# A nanobody against a thioredoxin domain-containing protein

The target, a thioredoxin domain-containing protein from sulfur-oxidizing symbionts: MMRCFSIALVALLLLSCSNTTPYPALQLSTYEGESIELDQNTPLTLLYFFSMSNPVSIGELYKLHKNILDEEIDIIAIAIQVDRPPNVAIIQRKLLIPIVIDNDNRISPEFGGMQLTPAIKLIKTGNVLYSDDGSIDYEVLNELIANNK

The starting nanobody: QVQLVESGGGLVQAGGSLRLSCAASGRTFSTSTMGWFRQAQGKEREFVATIRRGGGIRYYTNSVKGRFTISRDDATNTVYLQMNSLKPEDTAIYYCAALVGPRSTLTKYPDTFDYWGQGTQVTVSS

Computed backbone of the complex, before any changes:
């Protein structure tokens, strides 16, 4: 990590020291009609992206309570490739995690995008603190959750 | 043991505003998810808004977004519901509820809440 102790003479270098990706204010709705606002005041939150066409990402969603050590962090799941929306409600009821349907995949680009499902974005106060996809490194994720609370 | 007492209900004309308060007594307010639910005559109790512990994410039913704001003050153990642009359809008994501890992240369902207030009537006249 670069330390930005340089004097104002190198102001451009100071700007390049940012390791976070900003995200815009967004209003999301769950399948069952809950409205969720993400903005510059959003506390530490985990976004979990999964595909209804990818059974591995669904299976890992069912294990999030085991893999995420902090029992109090807010988790919002975002489902893509949803052919039968009522199936999402079944998952939401079983896991008690709010689920947003995003069949057009318009949400992940606002947080820096993803290449694979499952994907995660750890966010806080207008910034993406950590991203991972495919094979999620929960050890790193849990350390960052603990350190940024 | 948590006790919840609502206040601030009343009669208001359409387009008006009210602020509901819910004073909590007991030891665990700061670690609780707080919520507002409402029940109109002849209808089931419905979710209005919840706020997670620590000033966390705020959740709203779609019909109140942009008009209602939930907030909490952990120093006074109080949760608020600011209701603006009120409509006759908002007429209901409004209940404060608390979910103590890290039970679940989905809090729109009344049966997930441990403690309930007695309710306060809000009547919006046209």
């Amino acid at each position: 990590m670069m330390r930005c102790f340089s004097i104002a003479l190198v102001a451009l270098l100071l700007l390049s020291c940012s390791n976070t990706t900003p995200y815009p204010a967004l209003q999301l709705s769950t399948y069952e009609g809950e409205s969720i606002e993400l903005d510059q005041n959003t506390p530490l939150t985990l976004l979990y992206f999964f595909s209804m066409s990818n059974p591995v990402s669904i299976g890992e969603l069912y294990k999030l309570h085991k893999n995420i050590l902090d029992e109090e962090i807010d988790i919002i799941a975002i489902a893509i490739q949803v052919d039968r929306p009522p199936n999402v409600a079944i998952i939401q009821r079983k896991l008690l995690i709010p689920i947003v349907i995003d069949n057009d995949n318009r949400i992940s680009p606002e947080f820096g995008g993803m290449q694979l499902t499952p994907a995660i974005k750890l966010i806080k106060t207008g910034n993406v603190l950590y991203s991972d996809d495919g094979s999620i490194d929960y050890e790193v994720l849990n350390e960052l959750i603990a350190n940024n609370k | 043991q948590v006790q919840l007492v609502e206040s601030g209900g009343g009669l208001v004309q359409a387009g008006g505003s009210l602020r509901l308060s819910c004073a909590a007594s007991g030891r665990t307010f700061s670690t609780s998810t707080m919520g507002w639910f409402r029940q109109a005559q002849g209808k089931e109790r419905e979710f209005v808004a919840t706020i997670r512990r620590g000033g966390g994410i705020r959740y709203y039913t779609n019909s109140v977004k942009g008009r209602f704001t939930i907030s909490r003050d952990d120093a006074t153990n109080t949760v608020y519901l600011q209701m603006n642009s009120l409509k006759p359809e908002d007429t209901a008994i409004y209940y404060c509820a608390a979910l103590v501890g890290p039970r679940s992240t989905l809090t729109k369902y009344p049966d997930t809440f441990d403690y309930w207030g007695q309710g306060t009537q809000v009547t919006v006249s046209s």

The site on the target combines a strand around Glu34 and Ile36, an acidic stretch from Asp70 to Asp74, and a nonpolar patch at Leu96 and Pro98, near the helix bearing Arg93. The binder engages it through its CDR2 and CDR3 loops and nearby framework. Numbering is sequential along each chain and follows no antibody scheme. All structures and binding effects here are computed, not measured.

## CDR2 and CDR3 across the site

The first mutant combines Ile57Leu, Arg103Trp, Leu106Ala and Pro110Ala. Ile57 lies against target Thr45, Asp74 and Ile76, and Leu106 against target Gln92, Leu96 and Pro98; the other two lack lasting partners. The result is a predicted gain, and this mutant becomes the current lead. Leu57 reaches target Ile36 and Pro43, while Ala106 retains only target Leu96. Trp103 settles against target His65, Ile68, Asp70, Glu71 and Ile75. Burial of its broad ring plausibly helps, although no edit is tested alone.

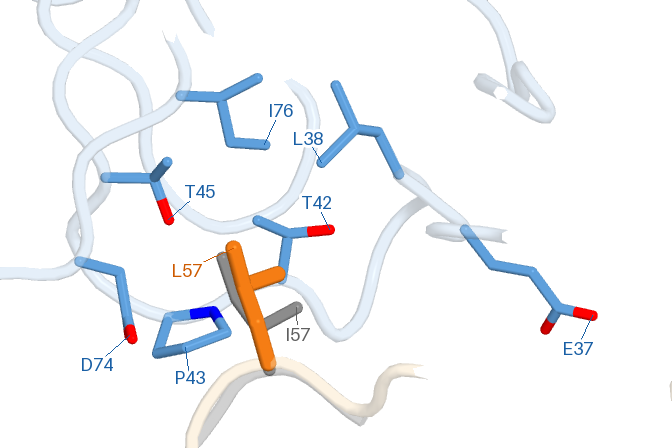
Ile57Leu near target Pro43, Thr45, Asp74 and Ile76, with the old side chain gray, the new one orange and target residues blue. These views use one predicted model apiece and draw its polar contacts as dashes; the text goes by what most predictions agree on, which may be fewer bonds.

Next come Pro102Arg and Tyr109Gly. Pro102 rests on target Glu71, while Tyr109 hydrogen-bonds to target Glu32 and covers Arg93 and Leu96. A large predicted loss follows. The binder cannot be placed reliably, perhaps because glycine removes an aromatic surface and both edits loosen CDR3.

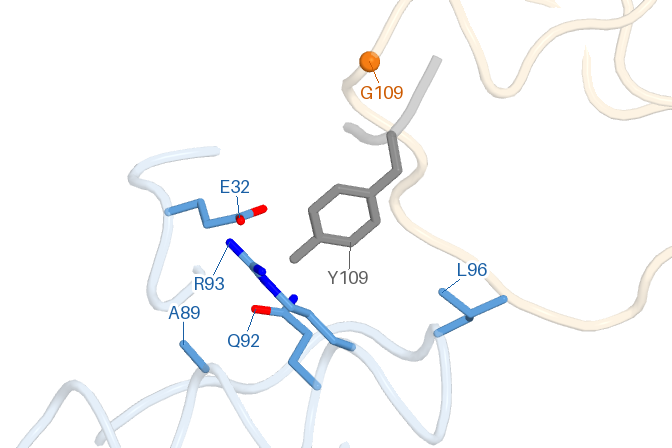
Tyr109Gly beside target Glu32, Arg93 and Leu96.

Leu57Phe, Arg58Gln, Thr105Leu and Lys108Ile alter both loops. Leu57 sits among target Ile36, Pro43 and Ile76, and Arg58 grazes the target strand. Thr105 hydrogen-bonds to the backbone of target Leu96, and Lys108 forms a salt bridge with target Glu32. The predicted loss is large, with no dependable structure. Replacing two polar partners with hydrocarbon may contribute, as may crowding at position 57.

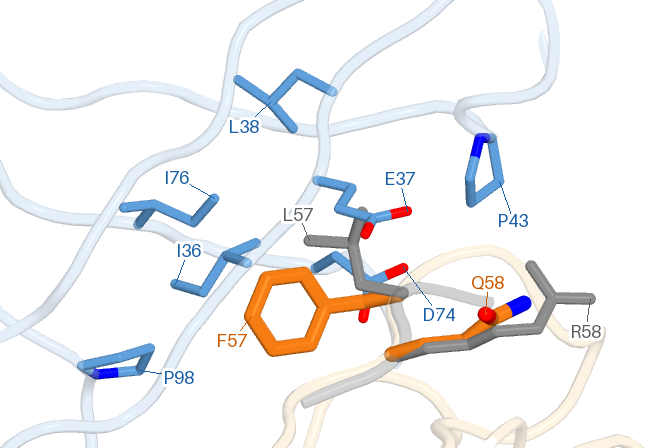
Leu57Phe and Arg58Gln, laid onto the earlier pose, near target Ile36, Pro43 and Ile76.

Ser32Tyr changes a CDR1 residue without a regular partner, and Pro102Asn replaces the proline against target Glu71. Together they bring a predicted gain and are carried forward. Tyr32 makes no lasting contact, Asn102 only brushes target Glu71, and Trp103 adds target Ile97. CDR3 may settle differently without the proline, but the edited residues' own contacts do not explain the gain.

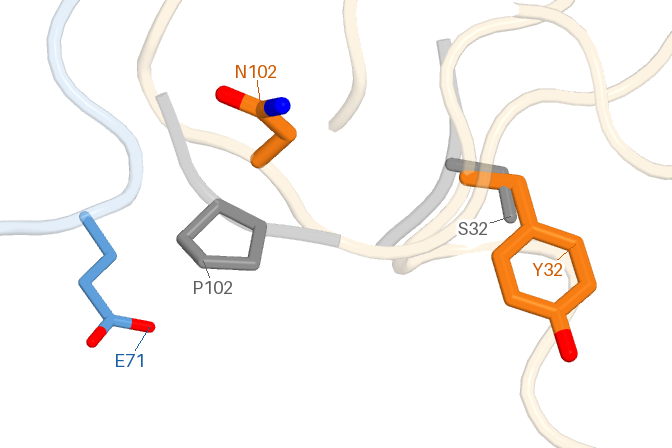
Pro102Asn and Ser32Tyr with target Glu71.

Another mutant carries Asn102Thr, Ser104Phe, Tyr109Asn and Asp111Glu. Asn102 skims target Glu71, and Ser104 hydrogen-bonds to the backbone of target Leu96. Tyr109 meets target Gln92, Arg93 and Leu96, and Asp111 pairs with target Arg93. This set gives a large predicted loss and an uncertain pose. Phenylalanine cannot supply serine's hydroxyl, and the ring at 109 is again missing; either could matter.

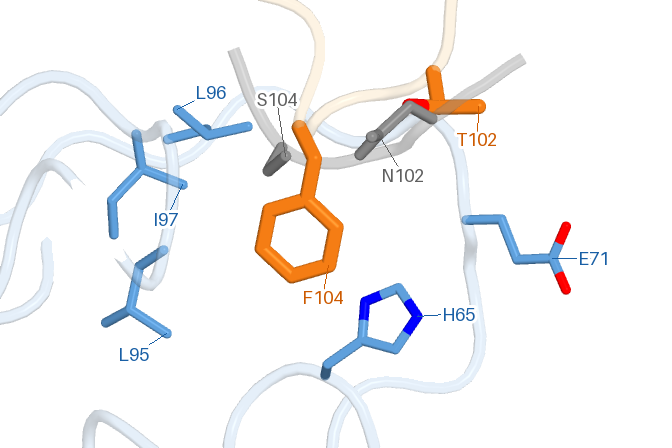
Ser104Phe and Asn102Thr near target His65, Glu71 and Leu96.

## CDR2 and the target strands

Arg52Asn, Gly55Ala, Gly56Asp and Tyr59Leu all fall in CDR2. Arg52 forms a salt bridge with target Asp74, both glycines skirt target Pro43, and Tyr59 lies on target Ile36 and Pro98. The outcome is a large predicted loss. No clear arrangement emerges, but removing a positive charge and adding a negative one probably suits this acidic surface poorly.

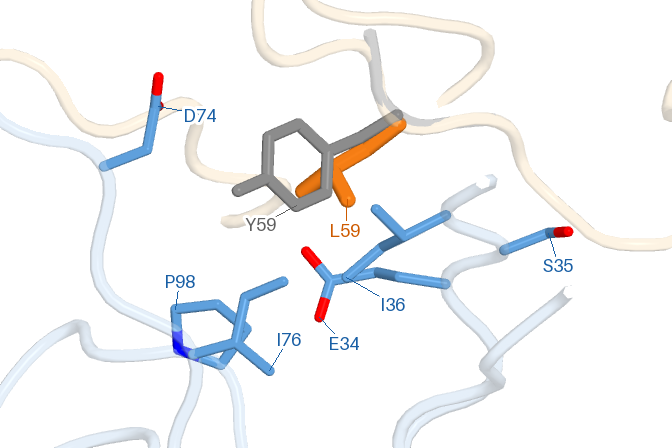
Tyr59Leu, laid onto the earlier pose, near target Ile36 and Pro98.

Tyr59Pro arrives with Thr107Ser and Thr112Ser. Tyr59 spans target Ile36 and Pro98, Thr107 grazes target Glu34, and Thr112 leans on target Leu96. These edits produce a large predicted loss, leaving the contacts unresolved. Proline may distort the backbone next to binder Tyr60, which pairs with target Ser35, though the lost ring and methyl groups could also count.

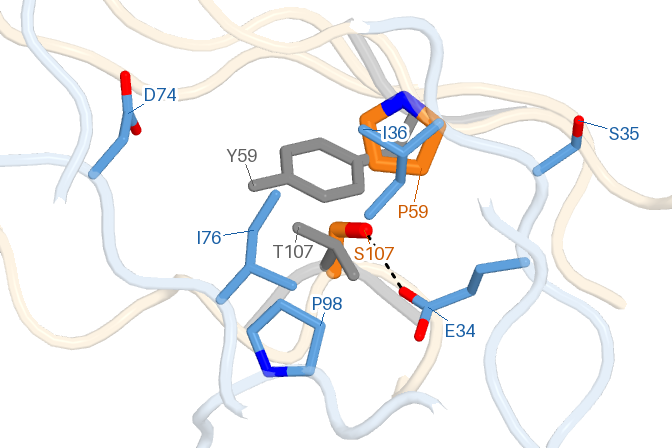
Tyr59Pro and Thr107Ser near target Glu34, Ser35, Ile36 and Pro98.

Gly55Tyr, Leu57Ile and Thr112Ser change the glycine near target Pro43, the leucine against target Ile36 and Ile76, and the threonine on target Leu96. The mutant shows a large predicted loss and has no convincing placement. Since isoleucine fits at 57 in the starting design, suspicion falls more on the bulky Tyr55 or the recurring Ser112.

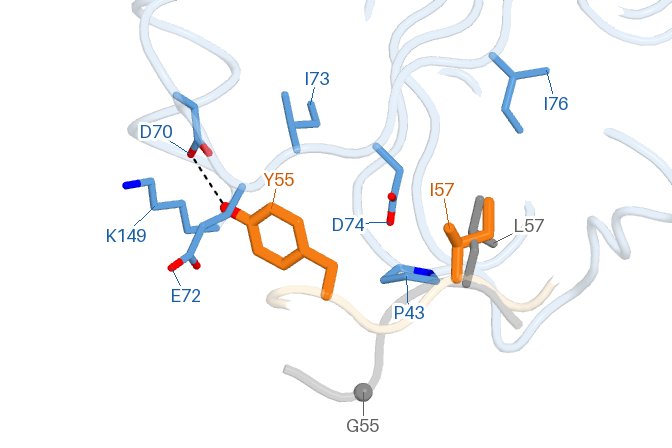
Leu57Ile and Gly55Tyr near target Pro43, Asp74 and Ile76.

## CDR1 and its neighboring loops

Phe29Ser, Ser30Gly and Phe113Met replace residues that have no persistent contact with the target. A predicted gain makes this mutant the current lead. The new residues also stay off the target, but binder Tyr32 now lies against target Glu71 and Glu72 and hydrogen-bonds to the Glu71 backbone. Meanwhile Arg53 gives up close packing with target Glu72, and Trp103 leaves target Ile97. The benefit seems indirect, possibly through a reshaped CDR1.

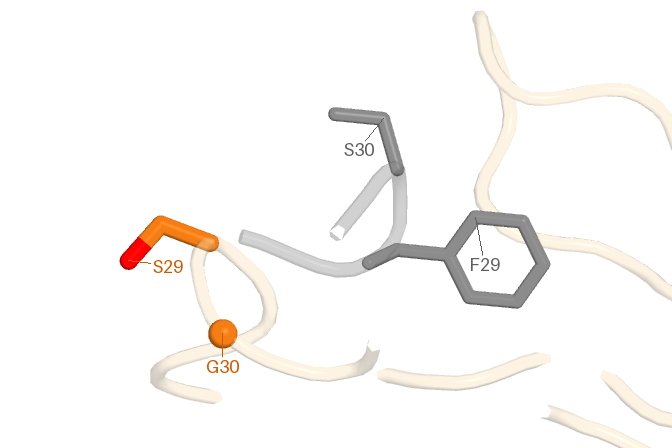
Phe29Ser and Ser30Gly, with the old binder laid onto the new pose and no target residue close enough to draw.

Gly55Pro, Leu57Pro and Asp111Glu follow. Gly55 borders target Pro43, Leu57 adds a backbone hydrogen bond with target Asp74 to its nonpolar contacts, and Asp111 pairs with target Arg93. There is a large predicted loss, with no settled pose. Glutamate preserves the charge, so the prolines, which restrict the backbone and lack an amide hydrogen, are likelier causes, though a longer side chain at 111 may also hurt.

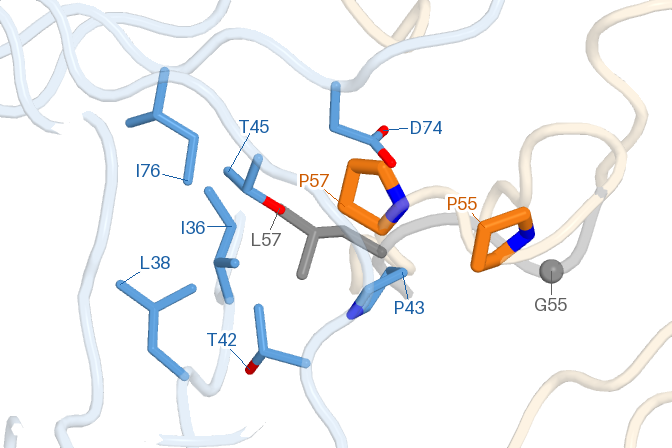
Leu57Pro and Gly55Pro, laid onto the earlier pose, near target Pro43, Asp74 and Ile76.

The next mutant joins Tyr32Trp, Lys108Tyr, Tyr109Arg and Asp111Tyr. Tyr32 contacts target Glu71 and Glu72, and Tyr109 covers target Gln92, Arg93 and Leu96. Lys108 and Asp111 form salt bridges with target Glu32 and Arg93, respectively. The combination yields a large predicted loss. Trp32 disengages and both original bridges vanish, although Tyr108 hydrogen-bonds to target Gln92. Arg109 pairs with target Glu32 but sits near the positive target Arg93, suggesting a poorer match of charges overall.

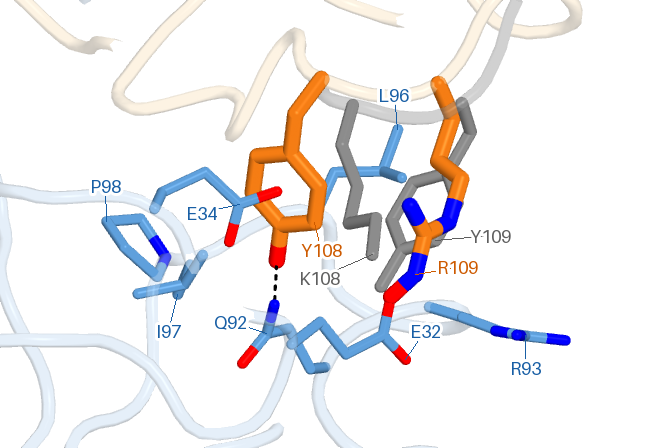
Lys108Tyr and Tyr109Arg among target Glu32, Glu34, Gln92 and Arg93.

## Small residues and charge pairs at the contact surface

Gly55Ile and Ser104Val put branched side chains where small residues adjoin target Pro43 and Leu96, respectively. The pair incurs a large predicted loss. New contacts cannot be assigned, but one or both positions may have little spare room.

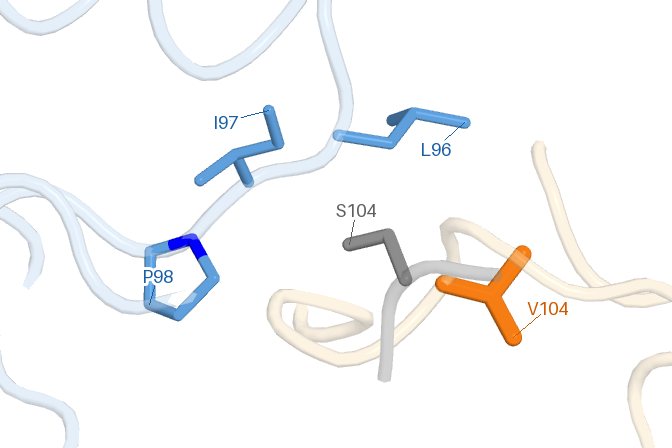
Ser104Val beside target Leu96, Ile97 and Pro98.

Gly56Asp, Tyr59Lys, Lys108Asn and Thr112Arg each change a charge. Gly56 lies near target Asp74, Tyr59 on target Ile36 and Pro98, Lys108 on target Glu32 and Glu34, and Thr112 on target Leu96. A large predicted loss results, without a trustworthy pose. Plausible costs include repulsion between acids, a missing salt bridge and charges placed against nonpolar surface.

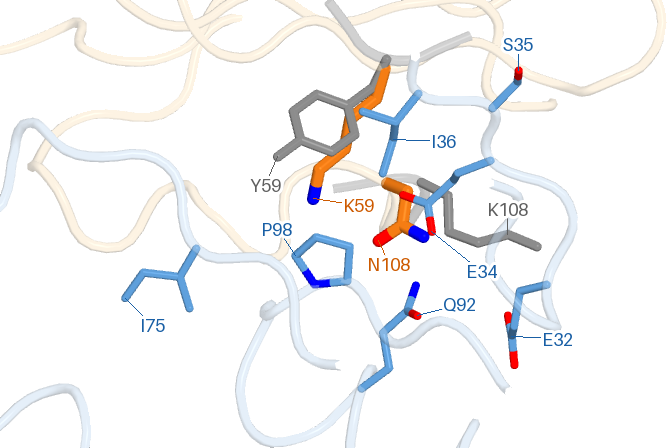
Tyr59Lys and Lys108Asn, laid onto the earlier pose, near target Glu32, Glu34, Ile36 and Pro98.

Tyr32Phe, Arg52Gly, Ser104Gly and Tyr109Arg span all three loops. The old residues engage, in order, the target's Glu71 backbone, Asp74, Leu96, and helix around Arg93. Here the predicted loss is large and the binding geometry undefined. Losing the Tyr32 hydroxyl or the Arg52 salt bridge could explain it, as could putting arginine near target Arg93.

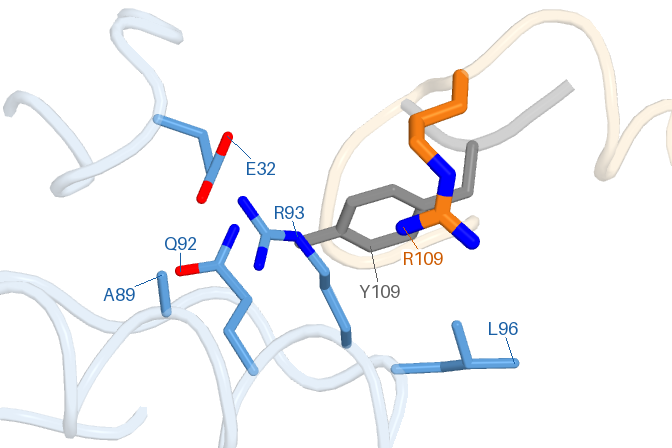
Tyr109Arg near target Glu32, Gln92, Arg93 and Leu96.

Thr31Ile and Thr33Ala accompany Arg52Gly. Neither threonine has a consistent partner, whereas Arg52 pairs with target Asp74 and hydrogen-bonds to the backbone of target Glu72. The edits bring a large predicted loss, and the complex has no reliable arrangement. Removing arginine is the simplest explanation, although the threonines may support CDR1 internally.

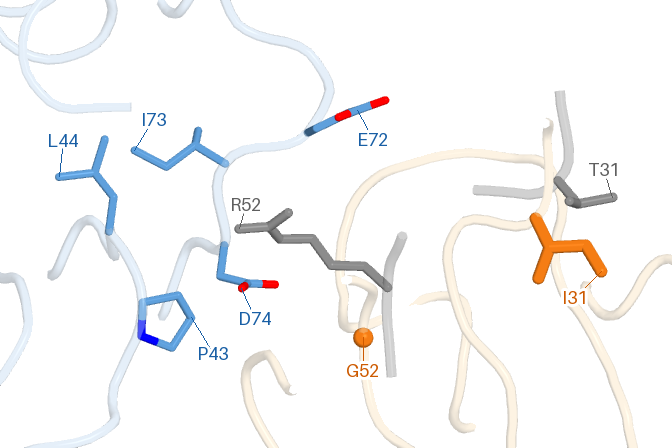
Arg52Gly and Thr31Ile near target Glu72, Ile73 and Asp74.

## The whole interface

The best design carries Phe29Ser, Ser30Gly, Ser32Tyr, Ile57Leu, Pro102Asn, Arg103Trp, Leu106Ala, Pro110Ala and Phe113Met. It shows a large predicted gain over the start, and its interface is modelled with moderate confidence.

Its sequence: QVQLVESGGGLVQAGGSLRLSCAASGRTSGTYTMGWFRQAQGKEREFVATIRRGGGLRYYTNSVKGRFTISRDDATNTVYLQMNSLKPEDTAIYYCAALVGNWSTATKYADTMDYWGQGTQVTVSS

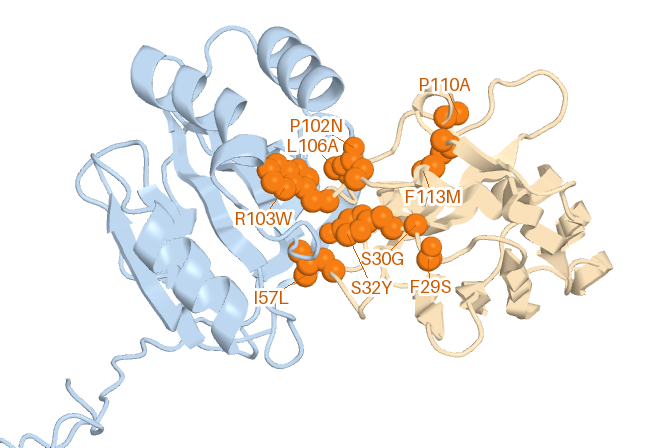
The final complex, with the target pale blue, the binder pale orange and side chains that differ from the start as orange spheres.

The predictions favor nonpolar contacts flanked by complementary charges, though grouped edits leave each position's share uncertain. They favor leucine at binder position 57 against target Ile36, Leu38, Pro43 and Ile76, and tryptophan at 103 against target Leu64, His65, Ile68 and Ile75. Tyrosine suits binder position 59 over target Ile36 and Pro98, position 109 beside target Gln92, Arg93 and Leu96, and position 32 at the backbone of target Glu71.

The favored charges are positive at binder positions 52, 53 and 108, facing target Asp74, Glu72 and Glu32, and negative at 111, facing target Arg93. The predictions also favor keeping the binder's compact Gly55, Gly56, Ser104 and Thr112. They argue against proline or added acid in CDR2, bulk at 55 or 104, broken salt bridges, and removal of the rings at 59 and 109.